Researcher: An arginine reaches out from one of the target's strands, at a site rich in aromatic side chains. The target is a DUF6314 family protein from Salinimonas, possibly just one domain of it.

Target sequence: MSKTNRHSMTTPAANTGPKMGRISLTEFVGKWRLTRDIQEHTGGITTFSGEAVLSESDAQLEYRESGRVTLANSKTIHAERIYIWRNGLNGQIDVYFADKRFFHSFSADKPYAEHLCGNDLYKVTYDFTRWPVWESVWQVKGPRKDYTMVSHYAPL

Starting minibinder, 68 residues: MEIKKVNGLEYEVEEKDGIVYVIISPEWSISDIADLIEEFVKKGVKKLRISYETPDAPDFPDGLLEEE

Folding the sequences together gives this model.
Amino acid sequence: MSKTNRHSMTTPAANTGPKMGRISLTEFVGKWRLTRDIQEHTGGITTFSGEAVLSESDAQLEYRESGRVTLANSKTIHAERIYIWRNGLNGQIDVYFADKRFFHSFSADKPYAEHLCGNDLYKVTYDFTRWPVWESVWQVKGPRKDYTMVSHYAPL
Amino acid sequence: MEIKKVNGLEYEVEEKDGIVYVIISPEWSISDIADLIEEFVKKGVKKLRISYETPDAPDFPDGLLEEE
Repeated sequence: MSKTNRHSMTTPAANTGPKMGRISLTEFVGKWRLTRDIQEHTGGITTFSGEAVLSESDAQLEYRESGRVTLANSKTIHAERIYIWRNGLNGQIDVYFADKRFFHSFSADKPYAEHLCGNDLYKVTYDFTRWPVWESVWQVKGPRKDYTMVSHYAPL
Repeated sequence: MEIKKVNGLEYEVEEKDGIVYVIISPEWSISDIADLIEEFVKKGVKKLRISYETPDAPDFPDGLLEEE
């Protein structure tokens, strides 16, 4: 392992991550340690521990996460999923499901979005203020769902 | 594929080469999925693959259970 394989600055500052009003896809390229806590309103917690890899291909990134999910009943499963990230208009990033249907968009100045899937409403807020560590927080509400999902990303 | 139910929710199931494959809709909650897994574990299933019928459920990734 290289002791200095990040091209680190002498003093990390709040403005060393994506700039306000702009996010570049290339800043996300690479491998991220990913942990996720999913807290159901009425008690149970499910966790994920693994990694996310964003790989550049043409003008887009393949987002692939994989790892272990520990359910509230203590059973563990291996899990993975894929999204596609592309540059969008006005400095935003457009996120698509693996079958290329649109999911949501976000940017540094609007780091939030909504997605309606049937009767389930998914709201996300991203936090890039501690770059290169970043988070997403999903609030999920529907007839059978009421939970908060916090995903924490750190560079590997 | 057979159609079965957990918590009043339908799922499709097929066993092939010692793996049980399950397809669920995006409406399933994480608790519903945990209940599904528990039922198969009680039946002695060692390998279970859970997939969404479409990839538009952002709350839970596709899962694979292999032995406890």

How do they meet?

Modeller: All structures and binding outcomes here are computed, and none is measured. That arginine is the target's Arg81, beside the binder's loop at positions 55 to 61. The binder's last strand pairs with target His78 and Glu80, while its helix lies against target Ile38, Lys75 and Ile77.

Researcher: The first trial changes the binder by P55V and D62E, in the loop and last strand, with L65Y further along.

Modeller: Together they are predicted to improve binding, and become the running best. Pro55 rested on target Asp99, whereas Val55 packs against Arg81 and Phe97 and makes a backbone hydrogen bond to Arg101. Glu62 keeps the pairing with target Glu80, and position 65 moves from Ile77 to Lys75. No one change can take the credit.

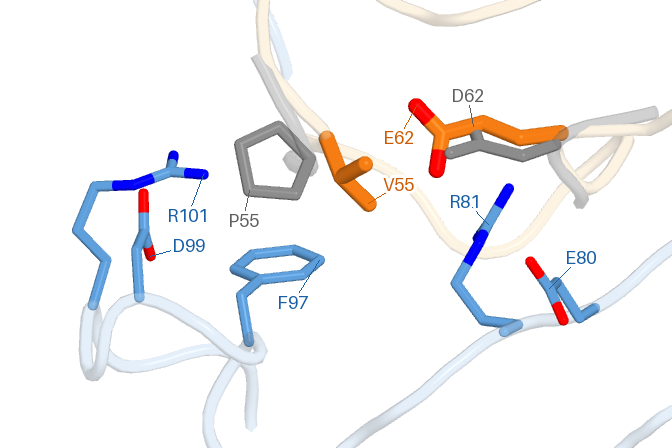
P55V and D62E near target Glu80, Arg81, Phe97 and Arg101, with old side chains gray, new ones orange and target residues blue. These views use one predicted model apiece and draw its polar contacts as dashes; only those that persist from model to model count as bonds in the text.

Researcher: What about K5E, T54K and A57P?

Modeller: That variant is predicted to bind worse. Positions 5 and 54 have little or no target contact either way. In the loop, Ala57 packed on target Tyr122 and hydrogen-bonded to Arg81 through its backbone, while Pro57 only grazes the surface. That may contribute, but it isn't isolated.

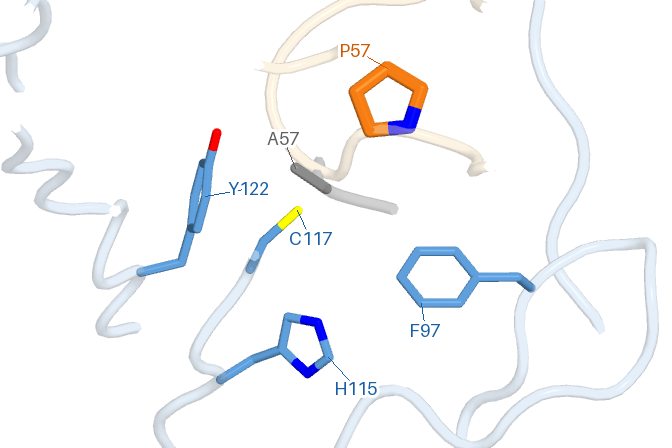
A57P with target Phe97, His115, Cys117 and Tyr122.

Researcher: And L64G, in the last strand?

Modeller: It is computed to be unfavorable, although the backbone still pairs with target His78. Glycine is flexible and forms strands poorly, so the pairing may cost more to hold.

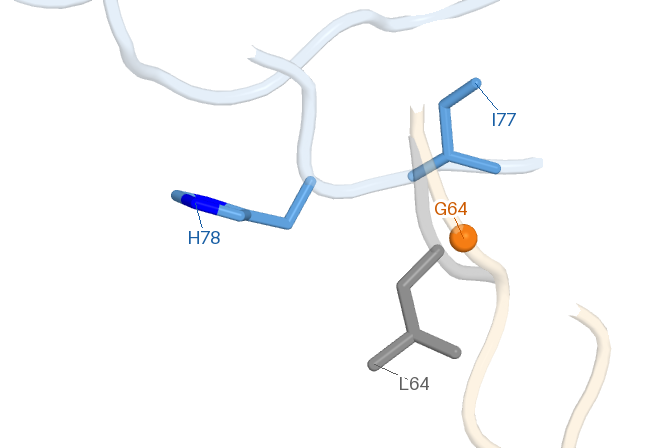
L64G beside target Ile77 and His78.

Researcher: Take Y52E, D59E, L64S and Y65E together.

Modeller: They are predicted to impair binding severely. Asp59 hydrogen-bonded to target Tyr122 and Tyr147 and formed a salt bridge with Lys145; the longer Glu59 keeps only the bridge. Ser64 loses the pairing with target His78, and position 65 shifts from Lys75 to Ile77. Position 52 remains marginal. Both loop and strand lose their hold in places, so the blame may be shared.

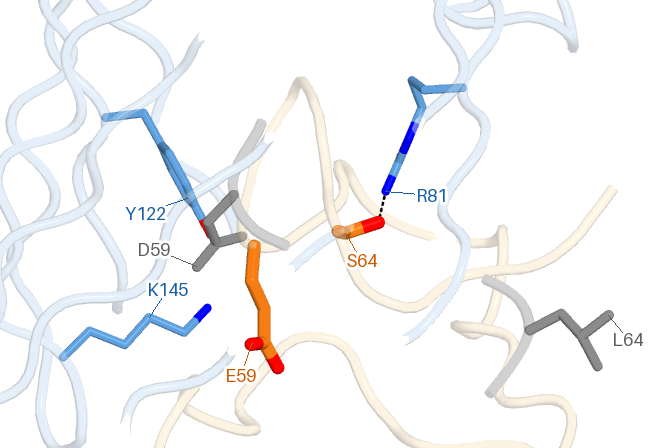
D59E and L64S with target Arg81, Tyr122 and Lys145, the old binder laid onto the new pose.

Researcher: What does S29E do, just before the helix?

Modeller: Predicted binding gets worse. Ser29 sat against target Arg144, but Glu29 lands near target Glu40, and binder Ser31 loses its hydrogen bond to that residue. Repulsion between the two carboxylates is a likely cause.

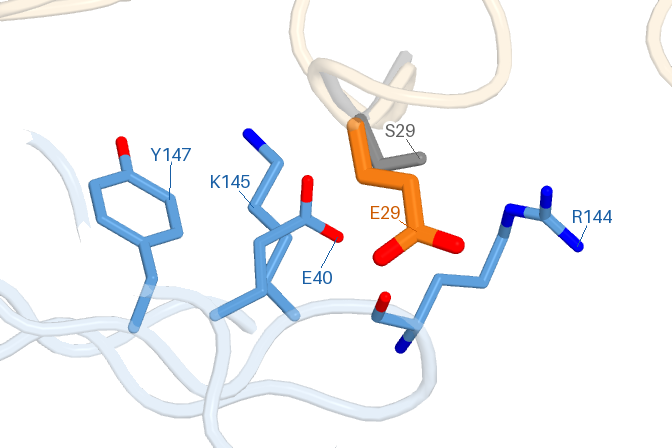
S29E among target Glu40, Arg144, Lys145 and Tyr147.

Researcher: Suppose V41I, in the helix, comes with V55P, E62D and Y65L.

Modeller: The set is computed to be unfavorable. Position 41 packs on target Lys75 either way. The other changes undo the first trial: Pro55 returns to target Asp99, Leu65 returns to Ile77, and Asp62 keeps the strand pairing. This agrees with that trial without singling out a position.

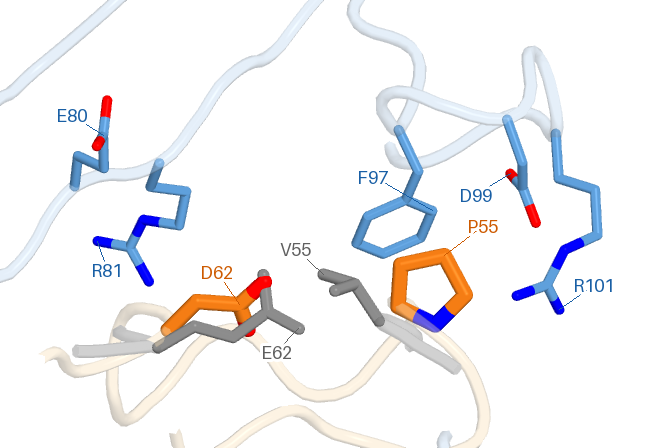
V55P and E62D near target Glu80, Arg81, Phe97, Asp99 and Arg101.

Researcher: How about V41T, A57E, D59E and E62M?

Modeller: This design is predicted to bind worse. Thr41 mostly lets go of target Lys75, while Met62 stays paired with Glu80. Glu57 picks up a hydrogen bond to target Tyr122 and a salt bridge to Lys145, but Glu59 makes none of the polar contacts Asp59 had. The shorter acid may simply fit that spot better.

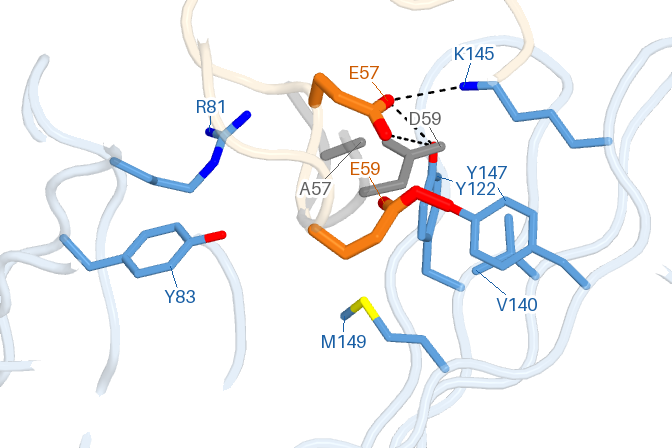
D59E and A57E with target Arg81, Tyr122, Lys145 and Tyr147.

Researcher: What happens with W28M, in the loop before the helix?

Modeller: It is predicted to improve binding and joins the running best. Tryptophan and methionine both only brush target Lys145, so the contacts don't explain the gain.

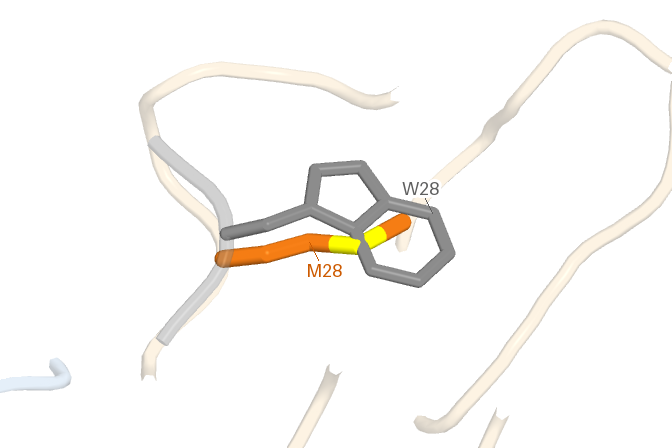
W28M, with no target residue close enough to be drawn.

Researcher: Now V6F, D56P, A57P and L64V.

Modeller: The combination is computed to be favorable, and all four are carried forward. Asp56 gives up contacts with target Arg101, His115 and Cys117, and Pro56 packs on Arg81 instead. Position 57 trades packing on target Tyr122 for a backbone hydrogen bond to Arg81. Val64 stays paired with target His78, and position 6 makes no lasting contact. Three consecutive prolines may stiffen the loop, and valine suits strands. A57P also appeared in a losing set, so its own effect is unknown.

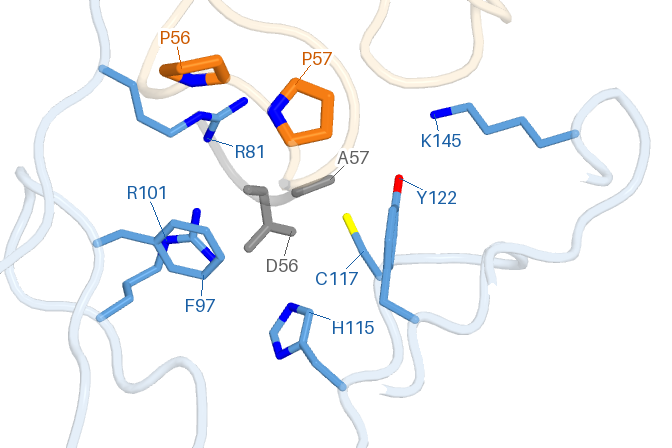
A57P and D56P with target Arg81, Arg101, His115, Cys117 and Tyr122.

Researcher: And E62N alone?

Modeller: Predicted binding is essentially unchanged, so Glu62 stays. Both residues pair with target Glu80 through the backbone, which may be why the side chain matters little.

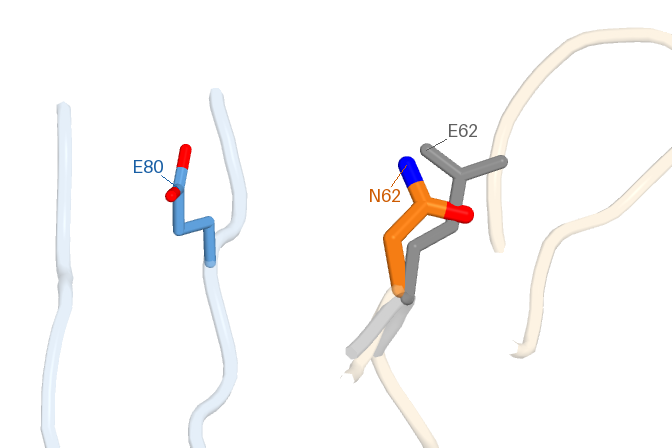
E62N beside target Glu80.

Researcher: What about S29W?

Modeller: It is predicted to impair binding. Where serine touched only target Arg144, tryptophan hydrogen-bonds to Glu40 and spreads over Arg144 through Tyr147. The extra contact doesn't account for a loss, though this charged patch may suit a small residue better than either tryptophan or glutamate.

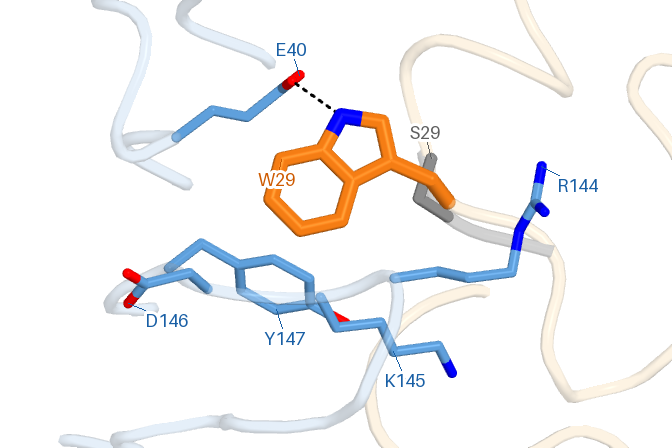
S29W against target Glu40, Arg144, Lys145, Asp146 and Tyr147.

Researcher: In the helix, how does A34Q fare?

Modeller: It is computed to be about neutral, and isn't kept. Ala34 already packs on target Leu71 and bonds to Asn73 through its backbone. Glutamine keeps the packing and reaches the backbone of target Ala72 and Asn73, perhaps merely replacing hydrogen bonds to water.

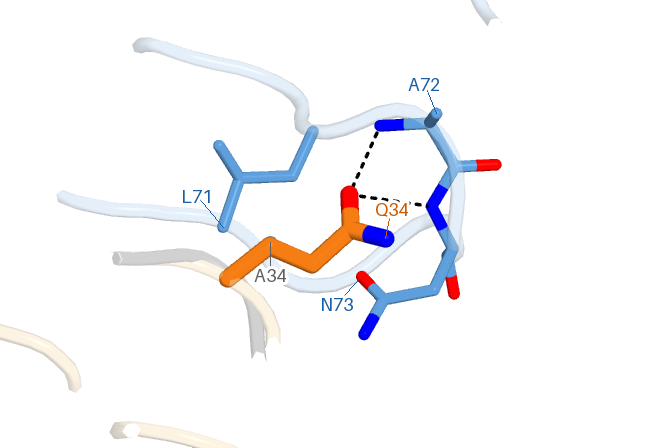
A34Q with target Leu71, Ala72 and Asn73.

Researcher: Consider P58W, D59V and E62F.

Modeller: The variant is predicted to bind far worse. Pro58 nestled among target Phe97, Phe103 and Tyr122, whereas Trp58 only skims the surface. Val59 cannot make aspartate's hydrogen bonds or salt bridge, and Phe62 loses the pairing with target Glu80. Greasier side chains apparently don't make up for a poor fit.

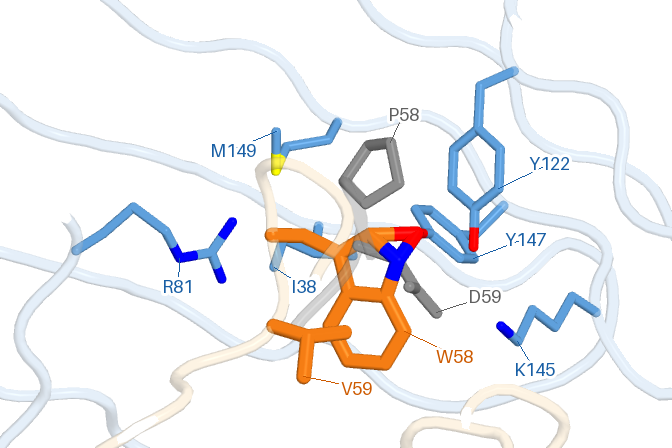
D59V and P58W near target Arg81, Tyr122, Lys145 and Tyr147, the old binder laid onto the new pose.

Researcher: What of M28Y, S29Q, T54Y and P58E?

Modeller: They are computed to be strongly unfavorable. No reliable bound arrangement emerges, so I can't describe new contacts. Positions 28 and 54 were peripheral, but Ser29 touched target Arg144 and Pro58 lay against the aromatic cluster. A charge in place of that proline is one plausible culprit.

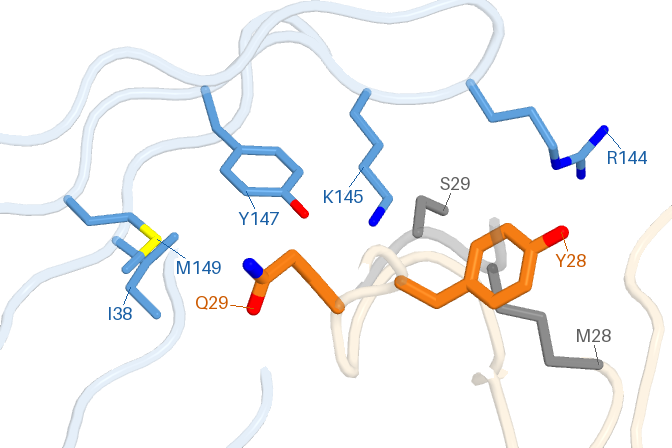
S29Q and M28Y near target Ile38, Arg144, Lys145 and Tyr147, the variant laid onto the earlier design's pose.

Researcher: And N7Y, in an early loop?

Modeller: It makes no real difference to predicted binding, and Asn7 remains. Either side chain lies at the fringe, hardly reaching target Arg144.

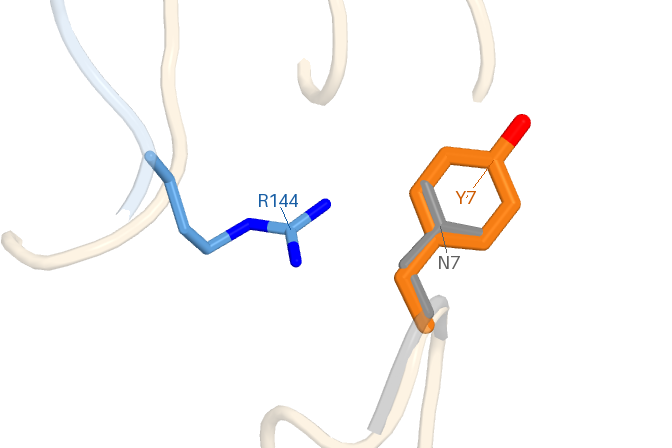
N7Y near target Arg144.

Researcher: What does V55P do by itself?

Modeller: Binding is predicted to stay about level, so the running best keeps Val55. Both residues pack on target Phe97, Ala98 and Asp99. In this proline-rich version of the loop, either compact nonpolar residue seems to serve.

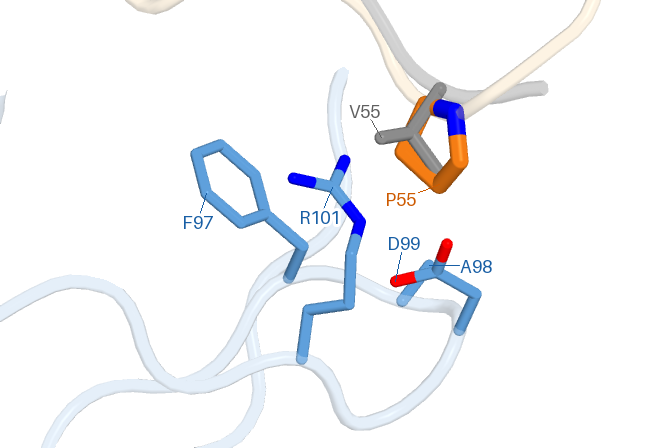
V55P with target Phe97, Ala98, Asp99 and Arg101.

Researcher: And P58G?

Modeller: That change is predicted to impair binding. Glycine makes a backbone hydrogen bond to target Tyr83 but loses the packing on Phe97, Phe103 and Tyr122. As a lone change, it suggests that proline's ring matters, for filling the cluster, restraining the loop, or both.

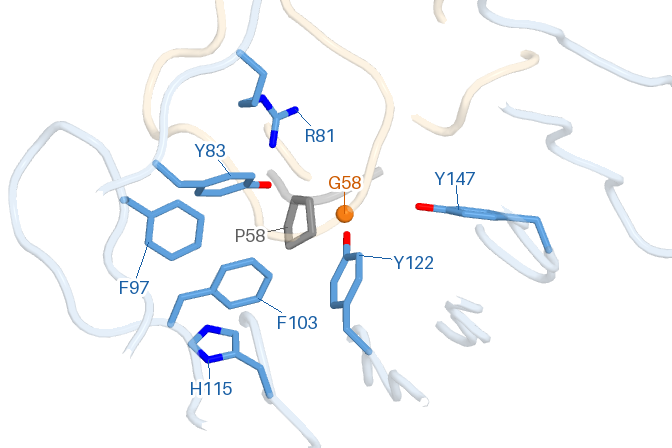
P58G among target Tyr83, Phe97, Phe103 and Tyr122.

Researcher: How about I50L, in the binder's fourth strand?

Modeller: The computed effect is negligible, and Ile50 is retained. The two similar side chains make only glancing contact with target Ile77.

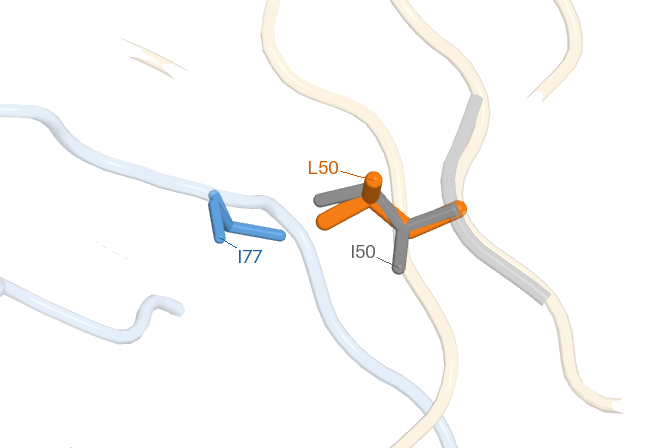
I50L near target Ile77.

Researcher: What follows from I30T, P58R, D59L and E68A?

Modeller: Predicted binding is much worse. Ile30 packed on target Ile38, Thr46 and Tyr147; Thr30 exchanges that for a hydrogen bond to Glu40. Arg58 makes backbone hydrogen bonds but leaves the aromatic packing behind and brings positive charge close to target Arg81. Leu59 finds nonpolar contacts at the expense of aspartate's polar ones. Position 68 stays clear of the target.

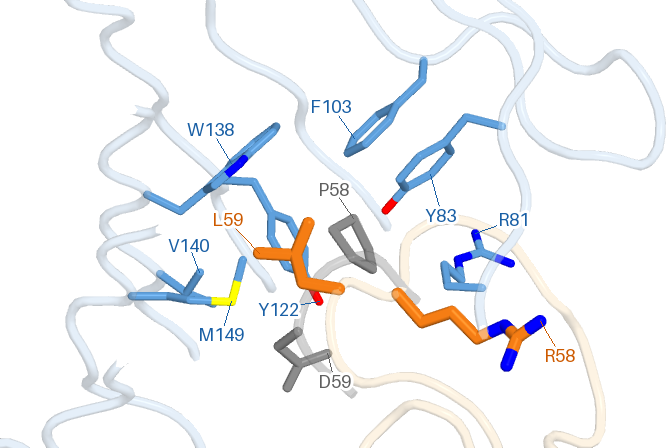
D59L and P58R with target Arg81, Tyr83, Phe103, Tyr122, Trp138 and Met149.

Researcher: Which design comes out best overall?

Modeller: The one carrying V6F, W28M, P55V, D56P, A57P, D62E, L64V and L65Y. It is predicted to bind far better than the start, with a confidently modelled interface.

Final sequence: MEIKKFNGLEYEVEEKDGIVYVIISPEMSISDIADLIEEFVKKGVKKLRISYETVPPPDFPEGVYEEE

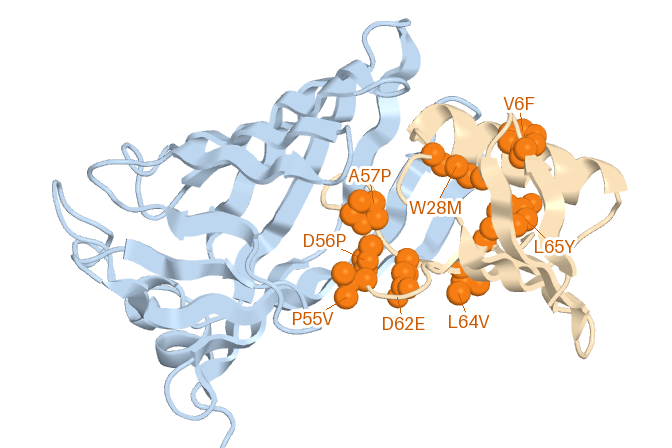
The final complex, with the target pale blue, the binder pale orange and side chains that differ from the start as orange spheres.

Researcher: So what does this target want from a binder?

Modeller: The predictions favor a proline-rich loop beside target Arg81, with binder Pro58 against Phe97, Phe103 and Tyr122. Next to it they favor Asp59, a short acid reaching target Tyr122, Tyr147 and Lys145. Every replacement there came in a losing set, though none was isolated.

The best model also has nonpolar packing from binder Ile30 onto target Ile38 and Tyr147, and from binder Phe60 onto target Val69, Leu71 and Ile77. Binder positions 62 and 64 pair with the target's strand through their backbones: 62 tolerates glutamate or asparagine, while 64 seems to want a good strand former such as valine. Position 29 does best with small, neutral serine.

The predictions argue against glycine at 58 or 64 and acid or bulk at 29. Less certainly, since those changes came in groups, they also argue against large or charged residues at 58 and any loss of aspartate at 59.